Mutations in a nanobody designed against a bacterial Hsp90 activator homologue

The starting design was a nanobody (VHH) modelled with its CDR3 loop and one framework face against the target, a bacterial Activator of Hsp90 ATPase homologue 1/2-like C-terminal domain-containing protein. All structures and outcomes here were computed, with nothing measured in a laboratory.

Target sequence: MNHANWSAFTKRIPVKSTVEKIYRAWGTQEGLEKWFLRSAVFITTEKKQRERTSFIQKGDTFTWHWHGYSDSVFEKREVISANGKDQIQFTFSGGCLVTVTALPVGDITICELKQENIPSDDNPNTNLYVGCGEGWTFYLANLKSYLEGGLDLRNKDVTITKVINS

Starting design: QVQLVESGGGVVQPGRSLRLSCAASGFTLSDYSMGWYRQAPGKQRELVARIDSDDGSTNYADSVKGRFTISRDNSKNTMYLQMNSLKPEDTAVYYCAAILKLEGGPIMFHWGQGTQVTVSS

The two are predicted to dock like this:
Amino acid sequence: MNHANWSAFTKRIPVKSTVEKIYRAWGTQEGLEKWFLRSAVFITTEKKQRERTSFIQKGDTFTWHWHGYSDSVFEKREVISANGKDQIQFTFSGGCLVTVTALPVGDITICELKQENIPSDDNPNTNLYVGCGEGWTFYLANLKSYLEGGLDLRNKDVTITKVINS
Amino acid sequence: QVQLVESGGGVVQPGRSLRLSCAASGFTLSDYSMGWYRQAPGKQRELVARIDSDDGSTNYADSVKGRFTISRDNSKNTMYLQMNSLKPEDTAVYYCAAILKLEGGPIMFHWGQGTQVTVSS
Repeated sequence: MNHANWSAFTKRIPVKSTVEKIYRAWGTQEGLEKWFLRSAVFITTEKKQRERTSFIQKGDTFTWHWHGYSDSVFEKREVISANGKDQIQFTFSGGCLVTVTALPVGDITICELKQENIPSDDNPNTNLYVGCGEGWTFYLANLKSYLEGGLDLRNKDVTITKVINS
Repeated sequence: QVQLVESGGGVVQPGRSLRLSCAASGFTLSDYSMGWYRQAPGKQRELVARIDSDDGSTNYADSVKGRFTISRDNSKNTMYLQMNSLKPEDTAVYYCAAILKLEGGPIMFHWGQGTQVTVSS
């Protein structure tokens, strides 16, 4: 079987929330830190730190750290687009491109995440298709939990290892 | 800050050898699975060789088995790719990568800047 079709994936999760709340959860430092990241600092094109509650903009750069991991585990990437409403695009691990779109469907909103430009690799230990697919599944479930008034599912203790999201 | 810097690329004739180096700074190389990927114009970046953090085991793309050898020197925080019997099909930009599979979690992936290898007569 040819594995060329493993260069992208899409994940979709229904959330009992609004487009605006999903966009804010992705598009602000404060939002991202509630469900995804330990530290989600964004730096503007003018080399200033963006205010925690301000929407991110195209050209912002970021350094992201996760709970449960030391500062040696990070992403340092760039916001490609952010329309202030329902779609954000940023660069991610391995040079991948991630697009997040909030899509209203009746009383719920679908949070759709597409990751593309995934490098070709047969090994599950280094394969971003598998690894990021697993990681995004966990964090999208936590986004749903957060926005629906549930518990934060993240492990925040660096001494607890070999667990999901850590 | 974490950096990966490749060196050793160049233009060589078919059948010759090159040795690529990847110097790591800002992290301990042995804590990561390390790899070499390559990208030819118009093609997707692909794995060439890998050395795993767990047991130091290596793996190679079928197209380079027997010709390329990945290694690392932890005391110099440096990874190498010895490329023997080079073919025109090996022409690409070669990137070193540091890969951290978080147990039960996401996979983190850092690239170097790339070094050009051109094999032509």

Numbering runs sequentially along each chain, without an antibody scheme. In CDR3, binder I107, M108 and F109 spanned target W66, V73, S93, G94 and L128, while binder E103 and G104 reached the target's C-terminal tail. Framework residues Y37, Q44, R45, L47 and W111 lined the target loop from I118 to D121. Each round was compared with the baseline, the best design up to that point.

In round 1, E103->D yielded a predicted binder equivalent to the baseline. The shorter acid still lay against target K162, suggesting that glutamate's extra reach was unnecessary. The mutation was not kept.

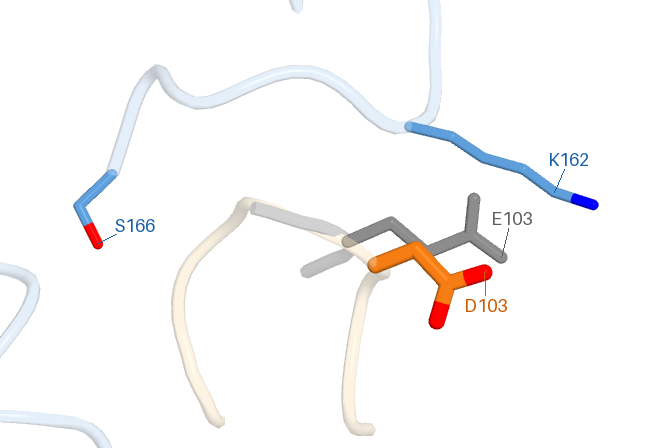
E103->D beside target K162 and S166, with the old side chain gray, the new one orange and target residues blue. The close-ups each come from a single predicted structure, whose polar contacts are dashed; the text goes by what most predictions agree on, which may be fewer bonds.

In round 2, I99->L/L102->V/I107->L pushed predicted binding neither way and was set aside. Binder L99 kept target T126, and the shorter V102 kept target Y69 but lost V73. Binder L107 held target L128 while trading T126 and G131 for N127. These aliphatic exchanges rearranged the packing without evident gain.

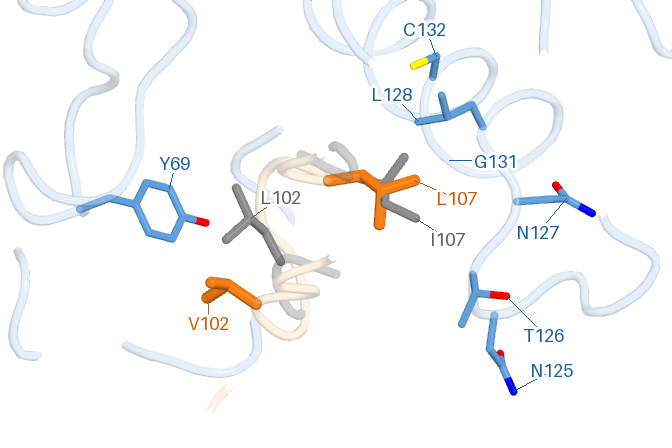
I107->L and L102->V among target Y69, T126, N127, L128 and G131.

Round 3 modelled G104->A, which appeared to leave binding unaffected and was not retained. A backbone hydrogen bond with target N165 gave way to packing against I164, perhaps an even trade.

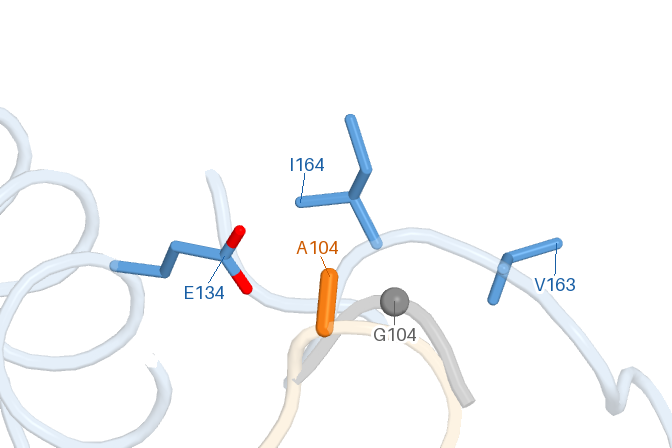
G104->A near target E134, V163 and I164.

In round 4, the E103->S/G104->S/F109->L variant was computed to bind less favorably than the baseline and was dropped. The original residues had touched target K162, N165 and the patch around S93, respectively. The variant could not be placed reliably, so no contact or single mutation could be blamed.

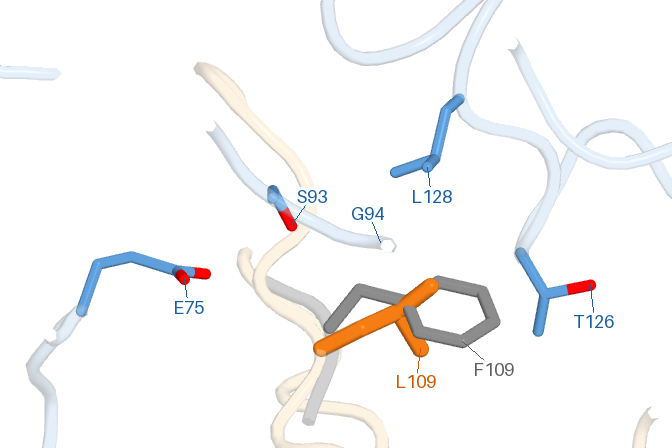
F109->L with target S93, G94 and L128.

In round 5, I107->T/M108->Q/F109->L gave predicted binding on a par with the baseline. Binder T107 gained a backbone hydrogen bond to target S93 but lost T126 and G131. Binder Q108 hydrogen-bonded to target E75, and binder L109 added a backbone bond with target G94. New polar contacts may have offset lost hydrophobic surface, and the baseline stood.

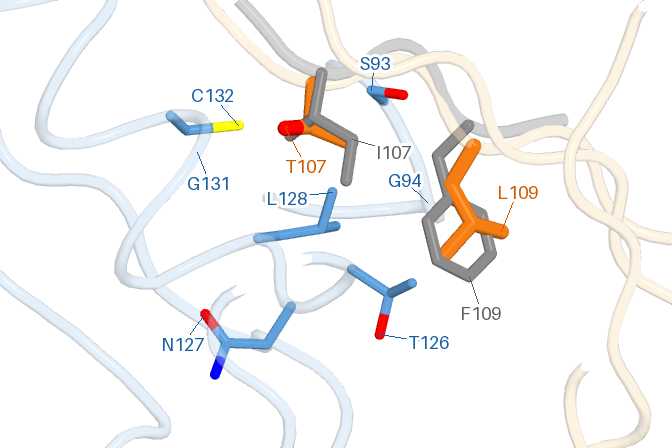
F109->L and I107->T near target S93, G94, T126 and L128.

In round 6, E103->T pushed predicted binding downward and was rejected. Glutamate had rested against target K162, whereas the threonine variant had no dependable placement. Losing the charge or adding a β-branch may have hurt, but no new contacts were available to test either idea.

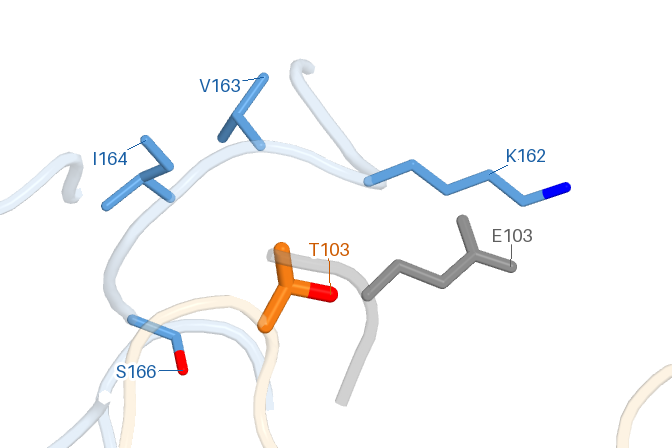
E103->T beside target K162, V163 and I164.

Round 7 examined M108->V, with no apparent effect on modelled binding. Methionine had touched target W66, V73, F74 and E75, while valine reached only W66, so the other contacts seemed dispensable. The starting design remained the baseline.

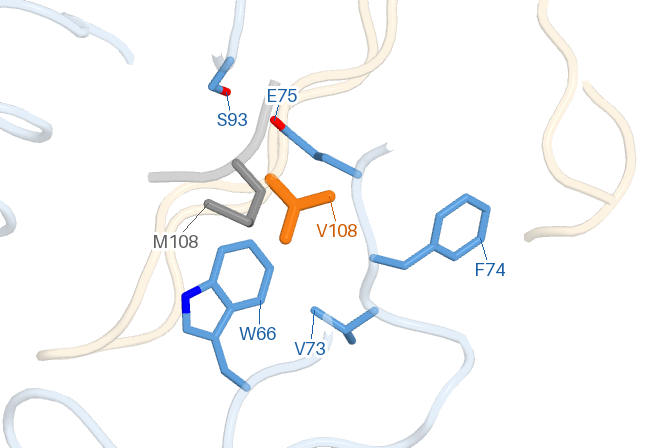
M108->V facing target W66, V73, F74 and E75.

In round 8, the G104->S/P106->F variant was predicted to bind far more favorably and became the baseline. Binder P106 had only grazed target Y69 and Y139. Phenylalanine nestled among target F36, W66, F92, C132, G135, W136 and Y139, with a backbone hydrogen bond to G131. Binder residue 104 moved its backbone bond from target N165 to G135, and some framework contacts with target I118 to S120 lapsed. Burying a ring in this largely aromatic pocket is the likeliest explanation, although the two mutations were not separated.

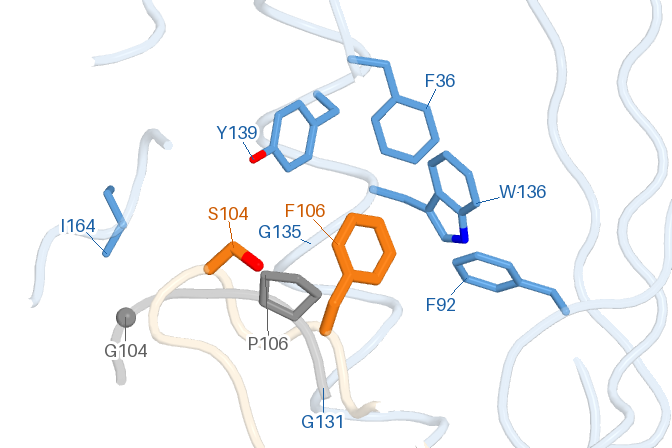
P106->F and G104->S with target F36, F92, G135, W136 and Y139.

In round 9, S33->Y/L100->F/F109->L yielded a tighter predicted binder and was carried forward. Binder S33 in CDR1 had made no lasting contact, whereas tyrosine reached target N125 and T126. Binder F100 added target Y69 to its contact with V73, and binder L109 gained target L128 and a backbone bond with G94. Framework hydrogen bonds to target I118 and S120 also returned. The new rings plausibly broadened the interface, but the gain belonged to the set.

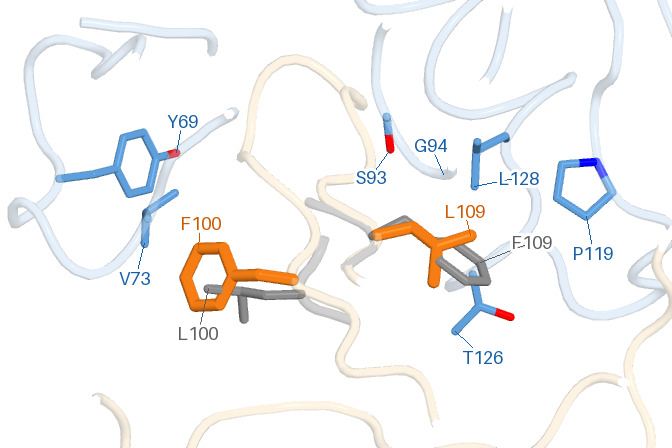
F109->L and L100->F among target Y69, V73, G94 and L128.

In round 10, Y32->N/K101->Y/M108->H drove predicted binding sharply downward and was discarded. Binder Y32 had hydrogen-bonded to the backbone of target S72, binder K101 had met target N125, and binder M108 had covered target W66 and E75. The variant's position on the target was too uncertain to show which change mattered.

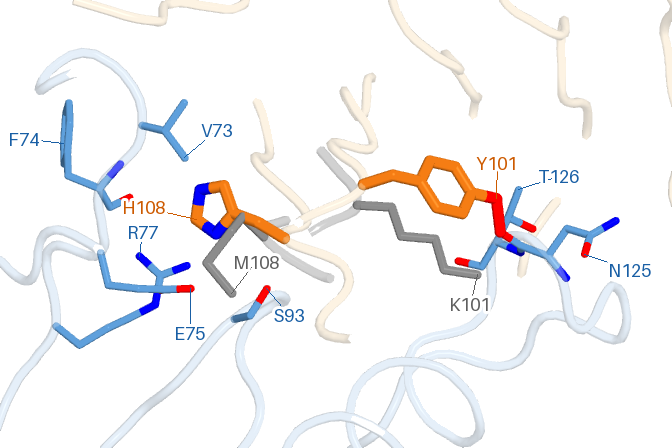
M108->H and K101->Y near target V73, E75, N125 and T126.

Round 11 modelled K101->R/E103->G/L109->M, which appeared to impair binding and was not kept. Binder R101 gained a salt bridge with target E134, but binder G103 lost target K162 and V163, and binder M109 lost the backbone bond with target G94. Those losses, or glycine's flexibility, may have outweighed the new charge pair.

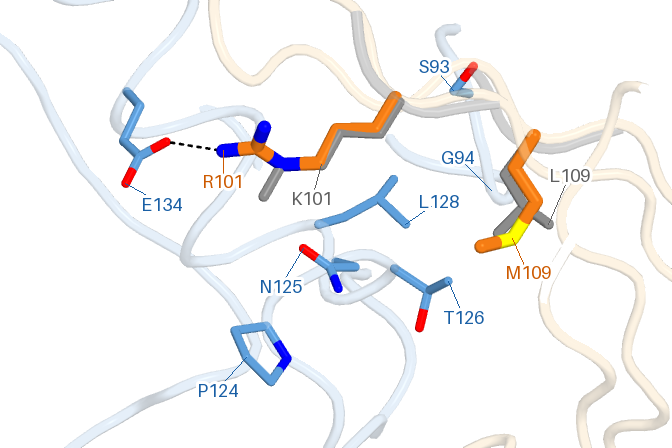
L109->M and K101->R with target G94, N125, L128 and E134.

In round 12, the G105->S/I107->M variant was computed to bind far less favorably and was rejected. Binder G105 had only brushed the target helix around G135, while serine hydrogen-bonded to target G135 and N165. Methionine kept isoleucine's contacts and added target N125. Meanwhile, binder S104 lost its bond with target G135, and binder K101 lost target N125. The new residues may have displaced their neighbors, though the contacts alone do not explain so large a drop.

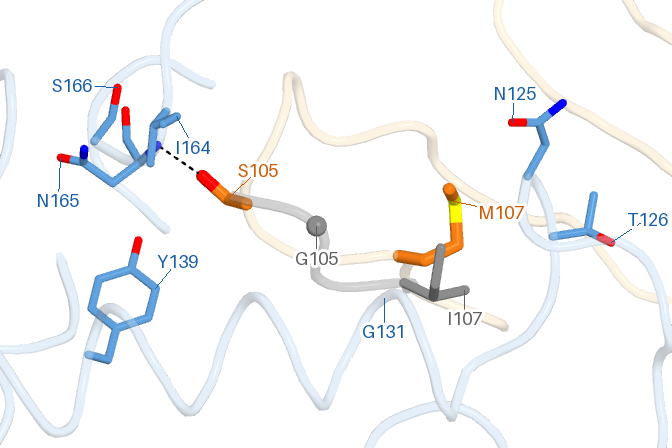
I107->M and G105->S among target N125, T126, G131 and N165.

In round 13, E103->S/I107->P/M108->L yielded a predicted match for the baseline, which stayed in place. Binder S103 exchanged packing against target K162 and V163 for hydrogen bonds to Y69 and V163. Binder P107 kept target S93 and L128 while shifting from T126 to G131 and C132, and binder L108 kept only target W66. An acid at position 103 thus seemed unnecessary in this setting.

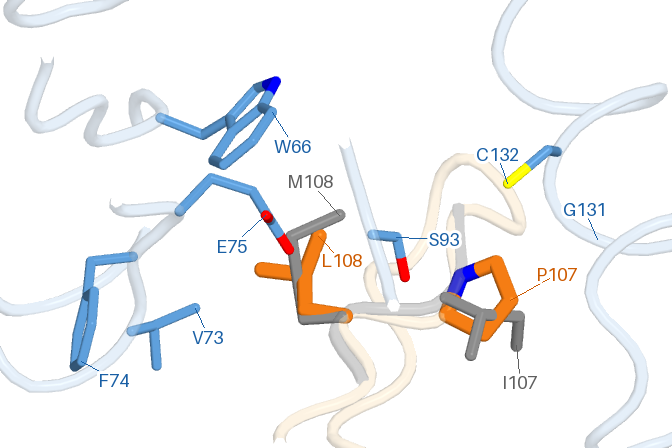
I107->P and M108->L with target W66, S93, G131 and C132.

In round 14, H110->W left predicted binding where it was and was not adopted. Tryptophan still lay against target F74 but lacked histidine's hydrogen bond to that backbone, so the larger ring brought no net benefit.

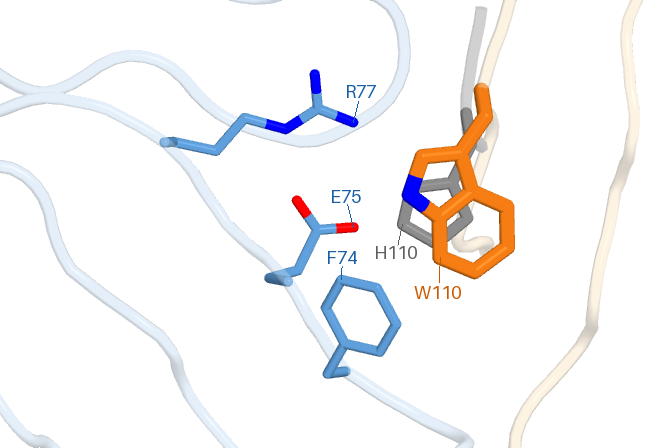
H110->W beside target F74, E75 and R77.

Round 15 modelled Y32->W/I107->V, which appeared not to alter binding and was set aside. Tryptophan gave up the hydrogen bond to target S72 and only skimmed the surface, suggesting that this bond was expendable. Valine preserved isoleucine's contacts with target S93, T126 and L128.

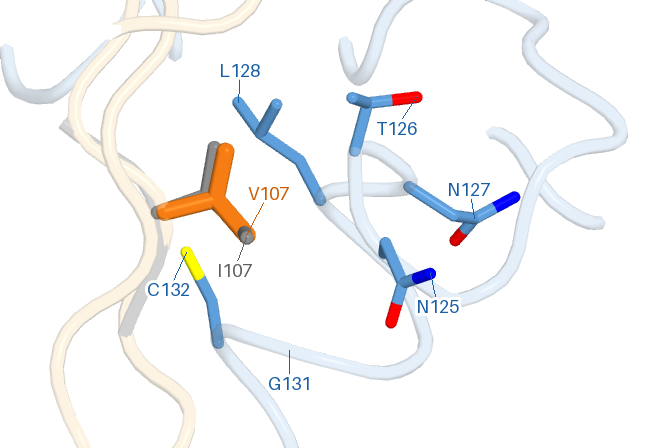
I107->V near target T126, L128 and G131.

In round 16, the R50->L variant was predicted to bind more favorably than the baseline and replaced it. Binder R50 in CDR2 had formed a salt bridge with target D121 and a hydrogen bond to T126. Leucine lost both but still lay against target N123 and T126. Arginine's polar bonds may not have repaid the cost of stripping water from its charge.

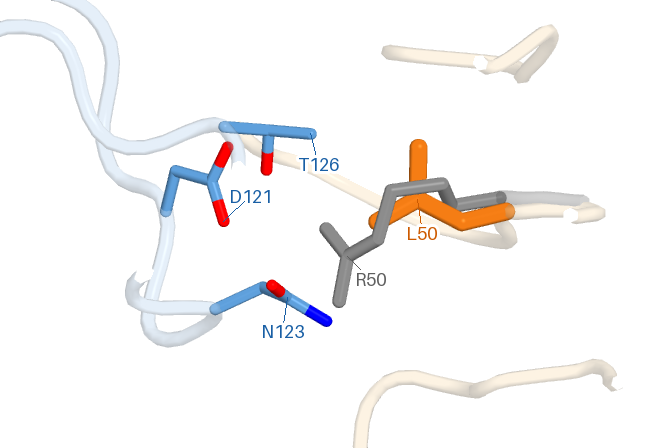
R50->L facing target D121, N123 and T126.

The best design was that of round 16, which carried S33->Y/R50->L/L100->F/G104->S/P106->F/F109->L. It ranked far above the start, with a confidently predicted interface.

Final design: QVQLVESGGGVVQPGRSLRLSCAASGFTLSDYYMGWYRQAPGKQRELVALIDSDDGSTNYADSVKGRFTISRDNSKNTMYLQMNSLKPEDTAVYYCAAIFKLESGFIMLHWGQGTQVTVSS

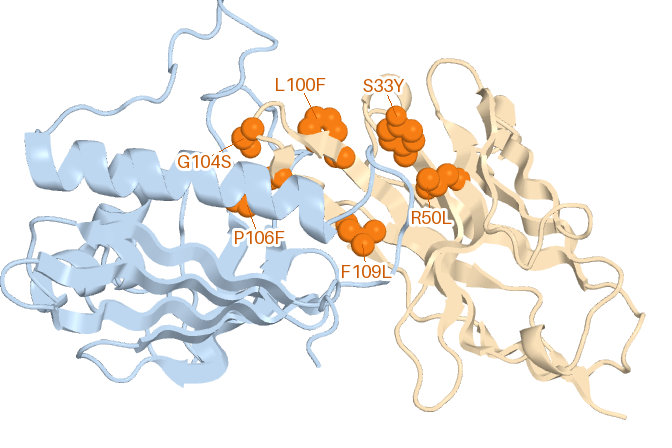
The final complex, with the target pale blue, the binder pale orange and side chains that differ from the start as orange spheres.

Against this target, the predictions chiefly favored a phenylalanine at binder position 106, in the pocket lined by target F36, F92, W136 and Y139, accompanied by serine at binder position 104. They also favored binder Y33, F100 and L109 as a group, and leucine over arginine at position 50. Backbone hydrogen bonds tied binder positions 107 and 109 to target S93 and G94, and the framework to target S120. Binder positions 107 and 108 tolerated several aliphatic or neutral polar side chains, all of which kept contact with target L128 and W66, respectively. The predictions disfavored threonine at binder position 103 in the starting loop, the sets E103->S/G104->S/F109->L and K101->R/E103->G/L109->M, and especially G105->S/I107->M and Y32->N/K101->Y/M108->H. Overall, they favored well-fitted aromatic and aliphatic packing over additional salt bridges or hydrogen bonds alone.